Client: My target is the sulfur carrier protein ThiS from Verrucomicrobiota: MSIQLNGKPHPLTAPITLSALLESLGLGGKPVVAELNGQPVLPRNFPSSQIQPGDSLEIITLAAGG

My starting nanobody is: EVQLQASGGGLVQAGGSLRLSCAASRSTFPILYWGWYRQAPGKQRELVASIIGDDNKEYPDSVKGRFAISRDNAENTVYLQMNSLKPEDTAVYYCNTVTGGLRMFWGQGTQVTVSS

How does it sit?

Consultant: All structures and binding effects here are computed, not measured. Numbering each chain sequentially, the binder's CDR1 residues Leu32 and Tyr33 flank target Val33. In CDR2, Ile52 covers target Pro31, Val32, Val33 and Pro43, and Asn56 also meets Pro43. In CDR3, Gly101's backbone hydrogen-bonds to target Glu35, while Leu102 lies across the target's strand residues Val33, Glu35, Glu58, Ile59 and Ile60. Framework Tyr37 hydrogen-bonds to the backbone of target Leu62.

Client: Would the G100R/M104V variant bind the target better or worse than the starting design?

Consultant: Better, by prediction. In the binder's CDR3, Gly100 only grazes target Glu35. Arginine's long, positive side chain forms a salt bridge with it, hydrogen-bonds to target Gly38's backbone and rests against Pro40. Binder 104 stays marginal, while Val98 gains contact with target Leu62. Arginine probably drives the gain, though it isn't isolated. This becomes the working design, and only improvements replace it.

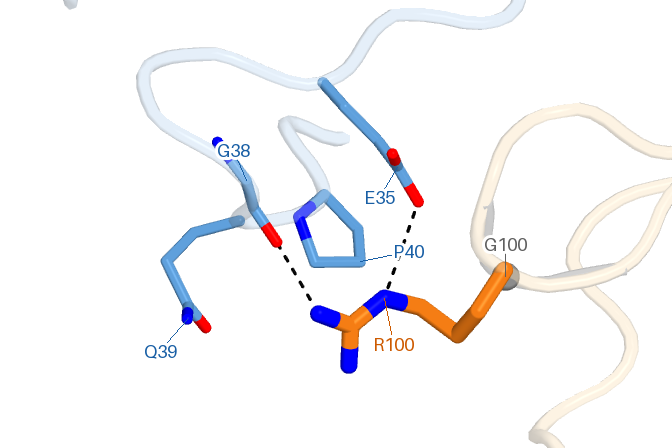
G100R near target Glu35, Gly38 and Pro40, with the old side chain gray, the new orange and target residues blue. Each close-up shows one of several predicted models, with close polar atoms joined by dashes; a bond that most other predictions lack is treated as absent in the text.

Client: Does R100G/G101R/L102A/V104E do anything to binding?

Consultant: Yes, it's predicted to weaken it greatly, leaving no reliable pose. Glycine cannot make Arg100's salt bridge, and alanine offers far less nonpolar surface than Leu102. Both are plausible causes among these CDR3 mutations.

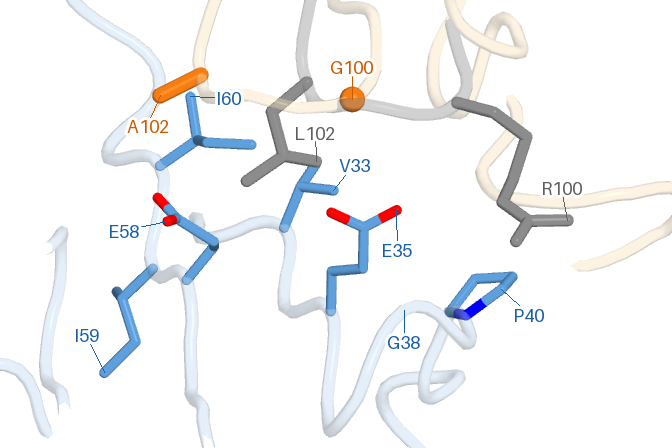
L102A and R100G near target Val33, Glu35 and Ile60.

Client: What is the expected effect of L32R/Y33F/N56H/L102P?

Consultant: It's expected to diminish binding sharply, and placement becomes uncertain. Arginine puts charge where binder Leu32 meets nonpolar target Val33 and Pro40, and proline may distort CDR3 at Leu102. The individual effects can't be separated.

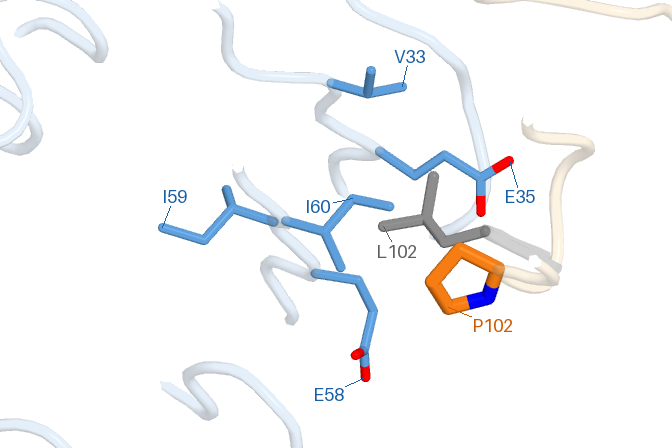
L102P overlaid on the earlier pose, near target Val33, Glu35 and Ile60.

Client: If the working design acquires G53L/V98Y/R100K/L102F, which way does binding move?

Consultant: Far downward, the model suggests, with no dependable pose. Binder 53, 98 and 102 all grow, possibly crowding the target, and lysine keeps Arg100's charge but lacks its flat, hydrogen-bonding guanidinium group.

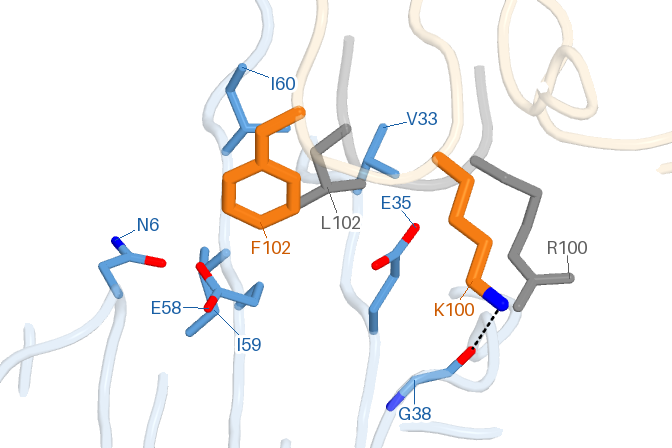
L102F and R100K near target Val33, Glu35, Gly38 and Ile60.

Client: Does D54P/E58Y weaken or strengthen binding?

Consultant: It strengthens predicted binding. Neither original CDR2 acid holds a steady contact. Now Tyr58 lies against target Pro31, a common aromatic–proline pairing, and Pro54 brushes target Leu42. Binder Tyr37 settles against target Leu62 as Val98 loosens from it. The new ring contact may explain the gain, but it isn't tested alone. Both mutations join the working design.

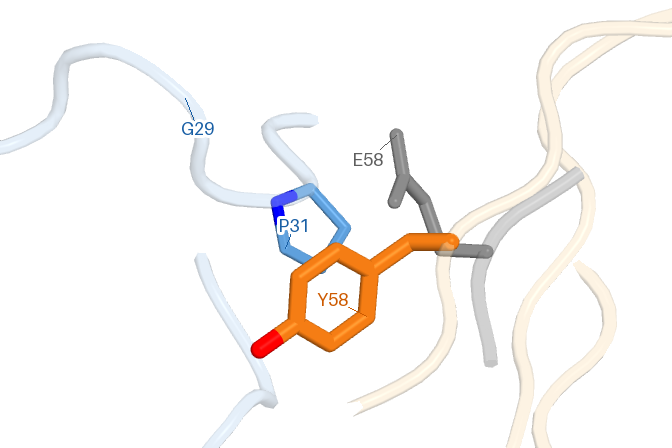
E58Y near target Gly29 and Pro31.

Client: Would T28S/P30R bind better or worse?

Consultant: Neither; the prediction is about the same. These CDR1 positions start without steady contacts, and afterward Arg30 merely skims target Pro40. The working design stays.

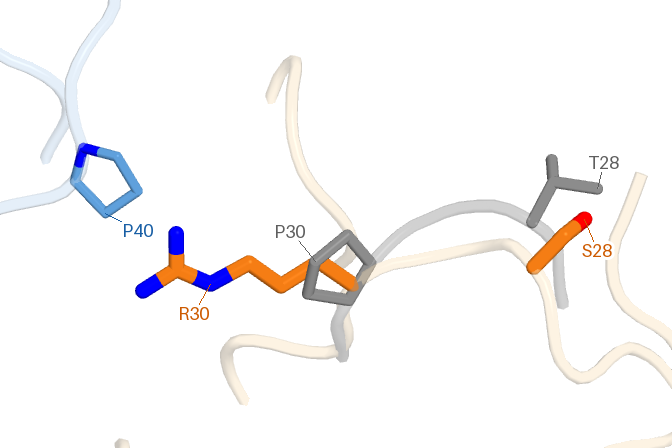
P30R and T28S near target Pro40.

Client: Does I52T/Y58W/N96R/R100K change binding?

Consultant: Yes, computed binding falls steeply, and the pose is unresolved. Threonine is smaller and more polar than binder Ile52, so may cover target Pro31, Val32 and Pro43 poorly. Lysine again replaces Arg100, but its own effect isn't isolated.

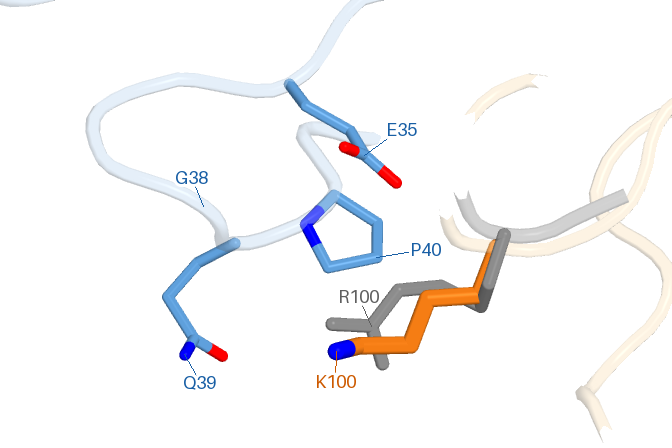
R100K near target Glu35, Gly38 and Pro40.

Client: What should I expect from P30R/G101R?

Consultant: Much weaker predicted binding, with no trustworthy pose. Binder Pro30 has no steady contact, and Gly101 bonds to target Glu35 through backbone, which arginine also has. The contacts don't explain this loss.

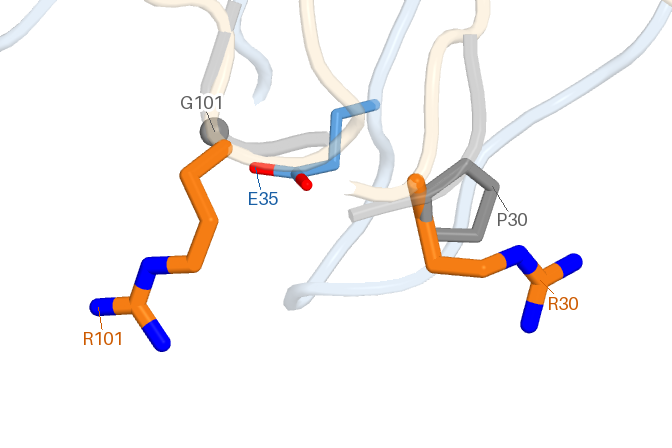
G101R and P30R near target Glu35.

Client: With S50W/R100W, which way does binding move?

Consultant: Well downward in the prediction, without a settled pose. Tryptophan cannot replace Arg100's charge pairing with target Glu35, and it adds considerable bulk where CDR2's Ser50 just reaches target Pro31. Either could matter.

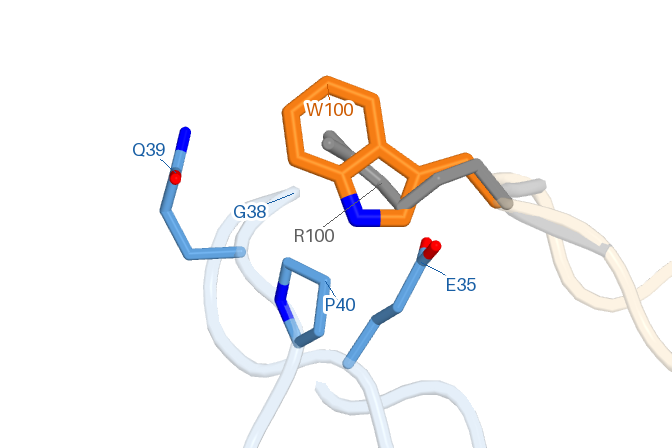
R100W near target Glu35, Gly38 and Pro40.

Client: Does Y58F/V98L weaken or strengthen binding?

Consultant: It weakens modelled binding greatly. Binder Phe58 keeps the contact with target Pro31, Leu98 presses against target Val33, and binder Leu47 and Ile52 gain contacts. However, Arg100 loses its salt bridge and its Pro40 contact, and Tyr37 no longer rests against target Leu62. The larger leucine may shift the interface, with extra nonpolar contact failing to compensate.

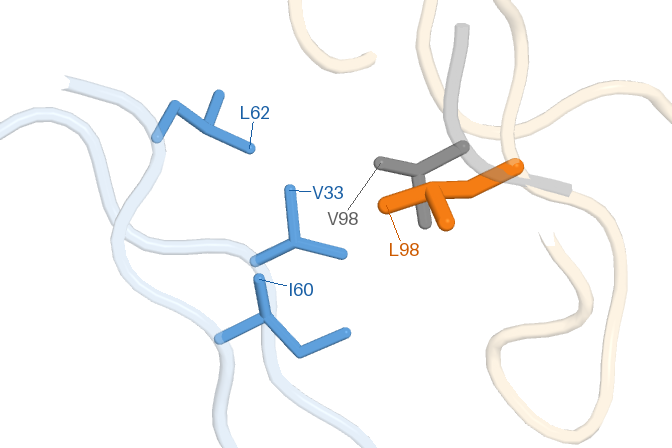
V98L near target Val33, Ile60 and Leu62.

Client: Would Y33K/G53W bind better or worse?

Consultant: Far worse, by prediction, and the pose is uncertain. Lysine puts charge where binder Tyr33 covers nonpolar target Val33 and Leu62. Tryptophan may also be too large at binder 53, beside target Leu42.

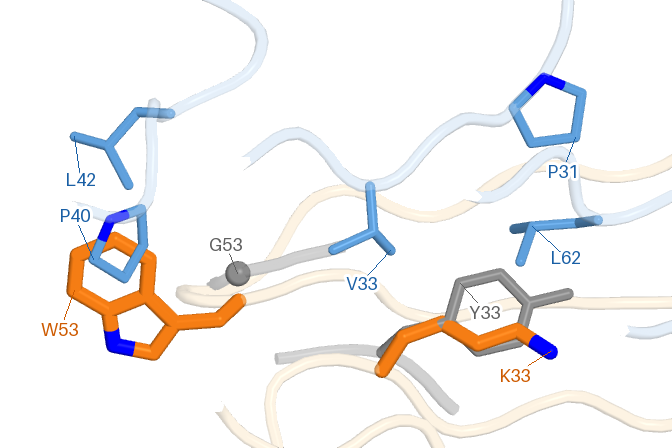
Y33K and G53W near target Val33, Leu42 and Leu62.

Client: Does L32F/G101T affect binding?

Consultant: Yes, it's predicted to weaken it heavily, with no clear placement. Phenylalanine may not fit binder Leu32's spot against target Val33 and Pro40. Alternatively, branched threonine could strain the backbone that bonds to target Glu35.

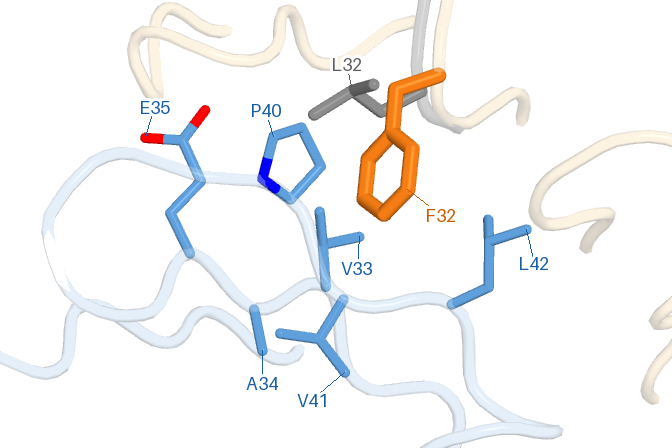
L32F overlaid on the earlier pose, near target Val33 and Pro40.

Client: What is the expected effect of Y33R/Y58V?

Consultant: A large expected loss, without a reliable pose. Both binder rings disappear: one from target Val33 and Leu62, the other from Pro31. Charged arginine and small valine probably cover those surfaces poorly.

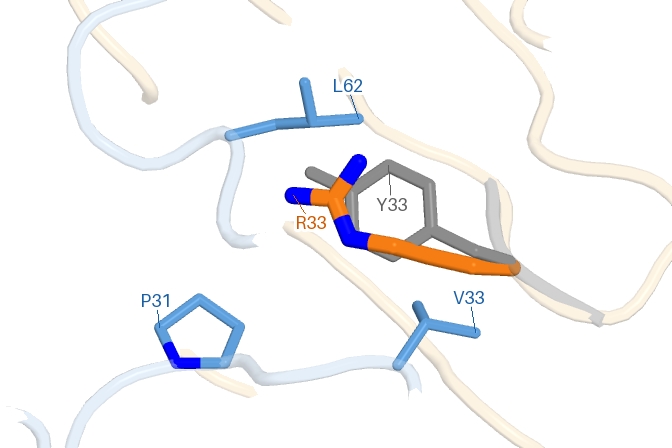
Y33R overlaid on the earlier pose, near target Pro31, Val33 and Leu62.

Client: If we add N56P/L102P, where does binding go?

Consultant: Far downward, the model suggests, and placement is doubtful. Binder Asn56 meets target Pro43, and Leu102 spans the target's strands. Proline restricts both loops and lacks leucine's reach, which could undo those contacts.

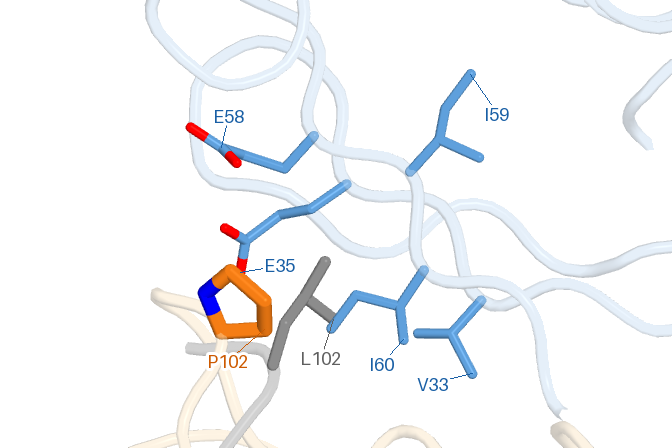
L102P near target Val33, Glu35 and Ile60.

Client: Does G101N/V104R weaken or strengthen binding?

Consultant: It weakens predicted binding greatly, leaving the pose unresolved. Binder Val104 lightly touches target Ile60 and Leu62, a nonpolar setting that may disfavor charge. Asn101's share is unknown.

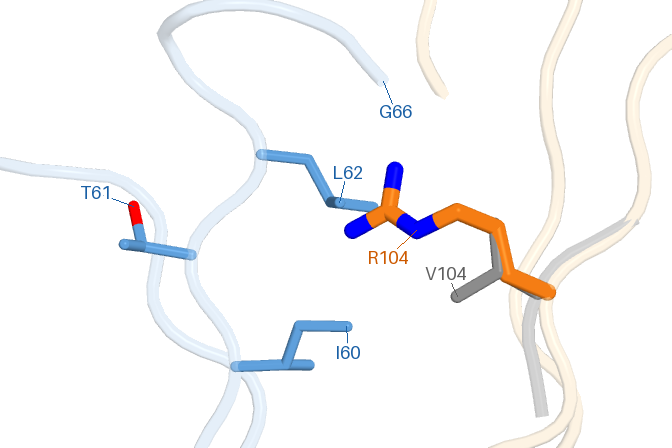
V104R overlaid on the earlier pose, near target Ile60 and Leu62.

Client: Would T28S/F29S/P30R/G101R bind better or worse?

Consultant: Better, by prediction, so it becomes the working design. Binder Arg101 keeps the backbone bond to target Glu35, Arg30 grazes Pro40, and Ile52 gains contact with target Val33. Binder 28 and 29 have no steady contacts before or after. Yet P30R/G101R fares badly without those serines. They may let CDR1 settle differently, but the contacts don't establish why.

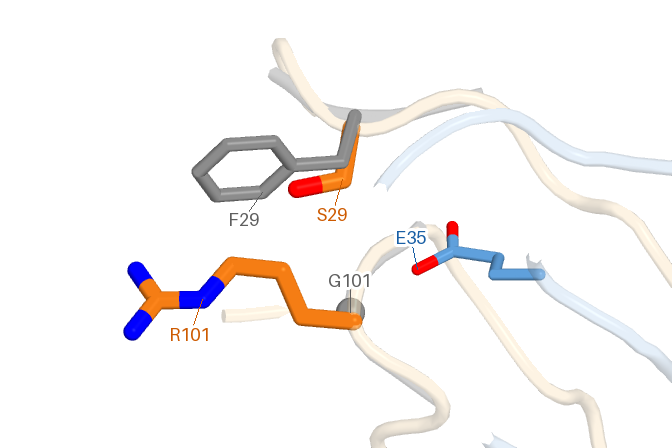
G101R and F29S near target Glu35.

Client: Does I52L/L102F do anything to binding?

Consultant: Yes, computed binding drops sharply, with no dependable pose. Binder Ile52 and Leu102 both make broad contacts that include target Val33. Their replacements remain hydrophobic, suggesting that shape matters at one or both positions.

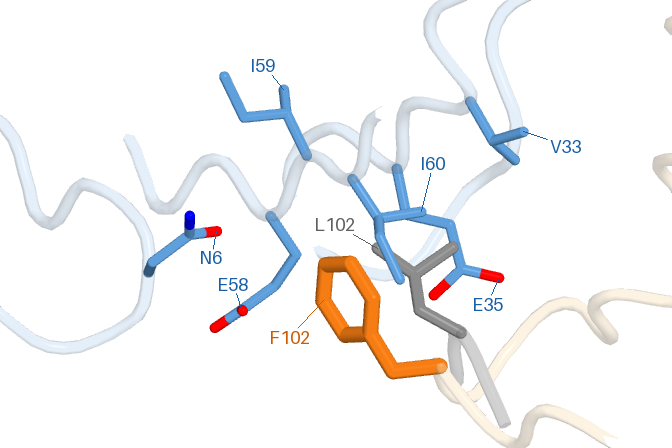
L102F overlaid on the earlier pose, near target Val33, Glu35 and Ile60.

Client: Which design is best overall?

Consultant: The one carrying T28S/F29S/P30R/D54P/E58Y/G100R/G101R/M104V, predicted to bind far better than the start, with a confidently modelled interface: EVQLQASGGGLVQAGGSLRLSCAASRSSSRILYWGWYRQAPGKQRELVASIIGPDNKYYPDSVKGRFAISRDNAENTVYLQMNSLKPEDTAVYYCNTVTRRLRVFWGQGTQVTVSS

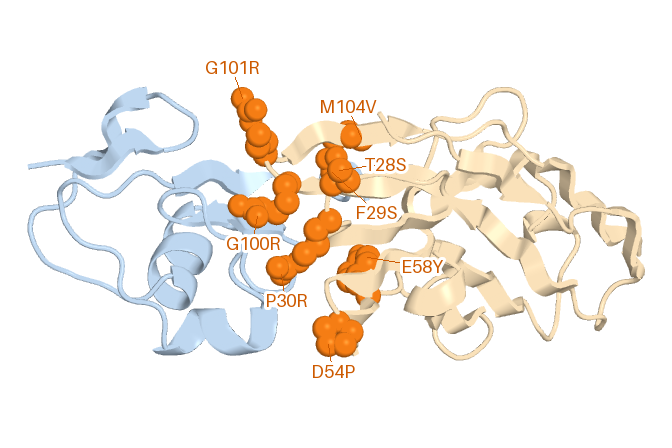
The final complex, with the target pale blue, the binder pale orange and side chains differing from the start as orange spheres.

Client: What does this target want from a binder?

Consultant: The predictions favor close-fitting nonpolar cover with a charge pair alongside. On the binder, that means Leu102 across the target's strands, Ile52 over target Pro31 through Val33 and Pro43, and Leu32 and Tyr33 around target Val33. Binder Tyr58 supplies a ring against target Pro31, while framework Tyr37 and Leu47 meet target Leu62 and Ala63. Target Glu35 is best served by a salt bridge from Arg100 and a backbone bond from binder 101, where arginine is favored only alongside the full set of CDR1 mutations.

They disfavor losing Arg100, reshaping binder 52 or 102, adding bulk at 53 or 98, and putting charge at 32, 33 or 104. Since every design combines mutations, those cautions are inferences rather than rules for single positions.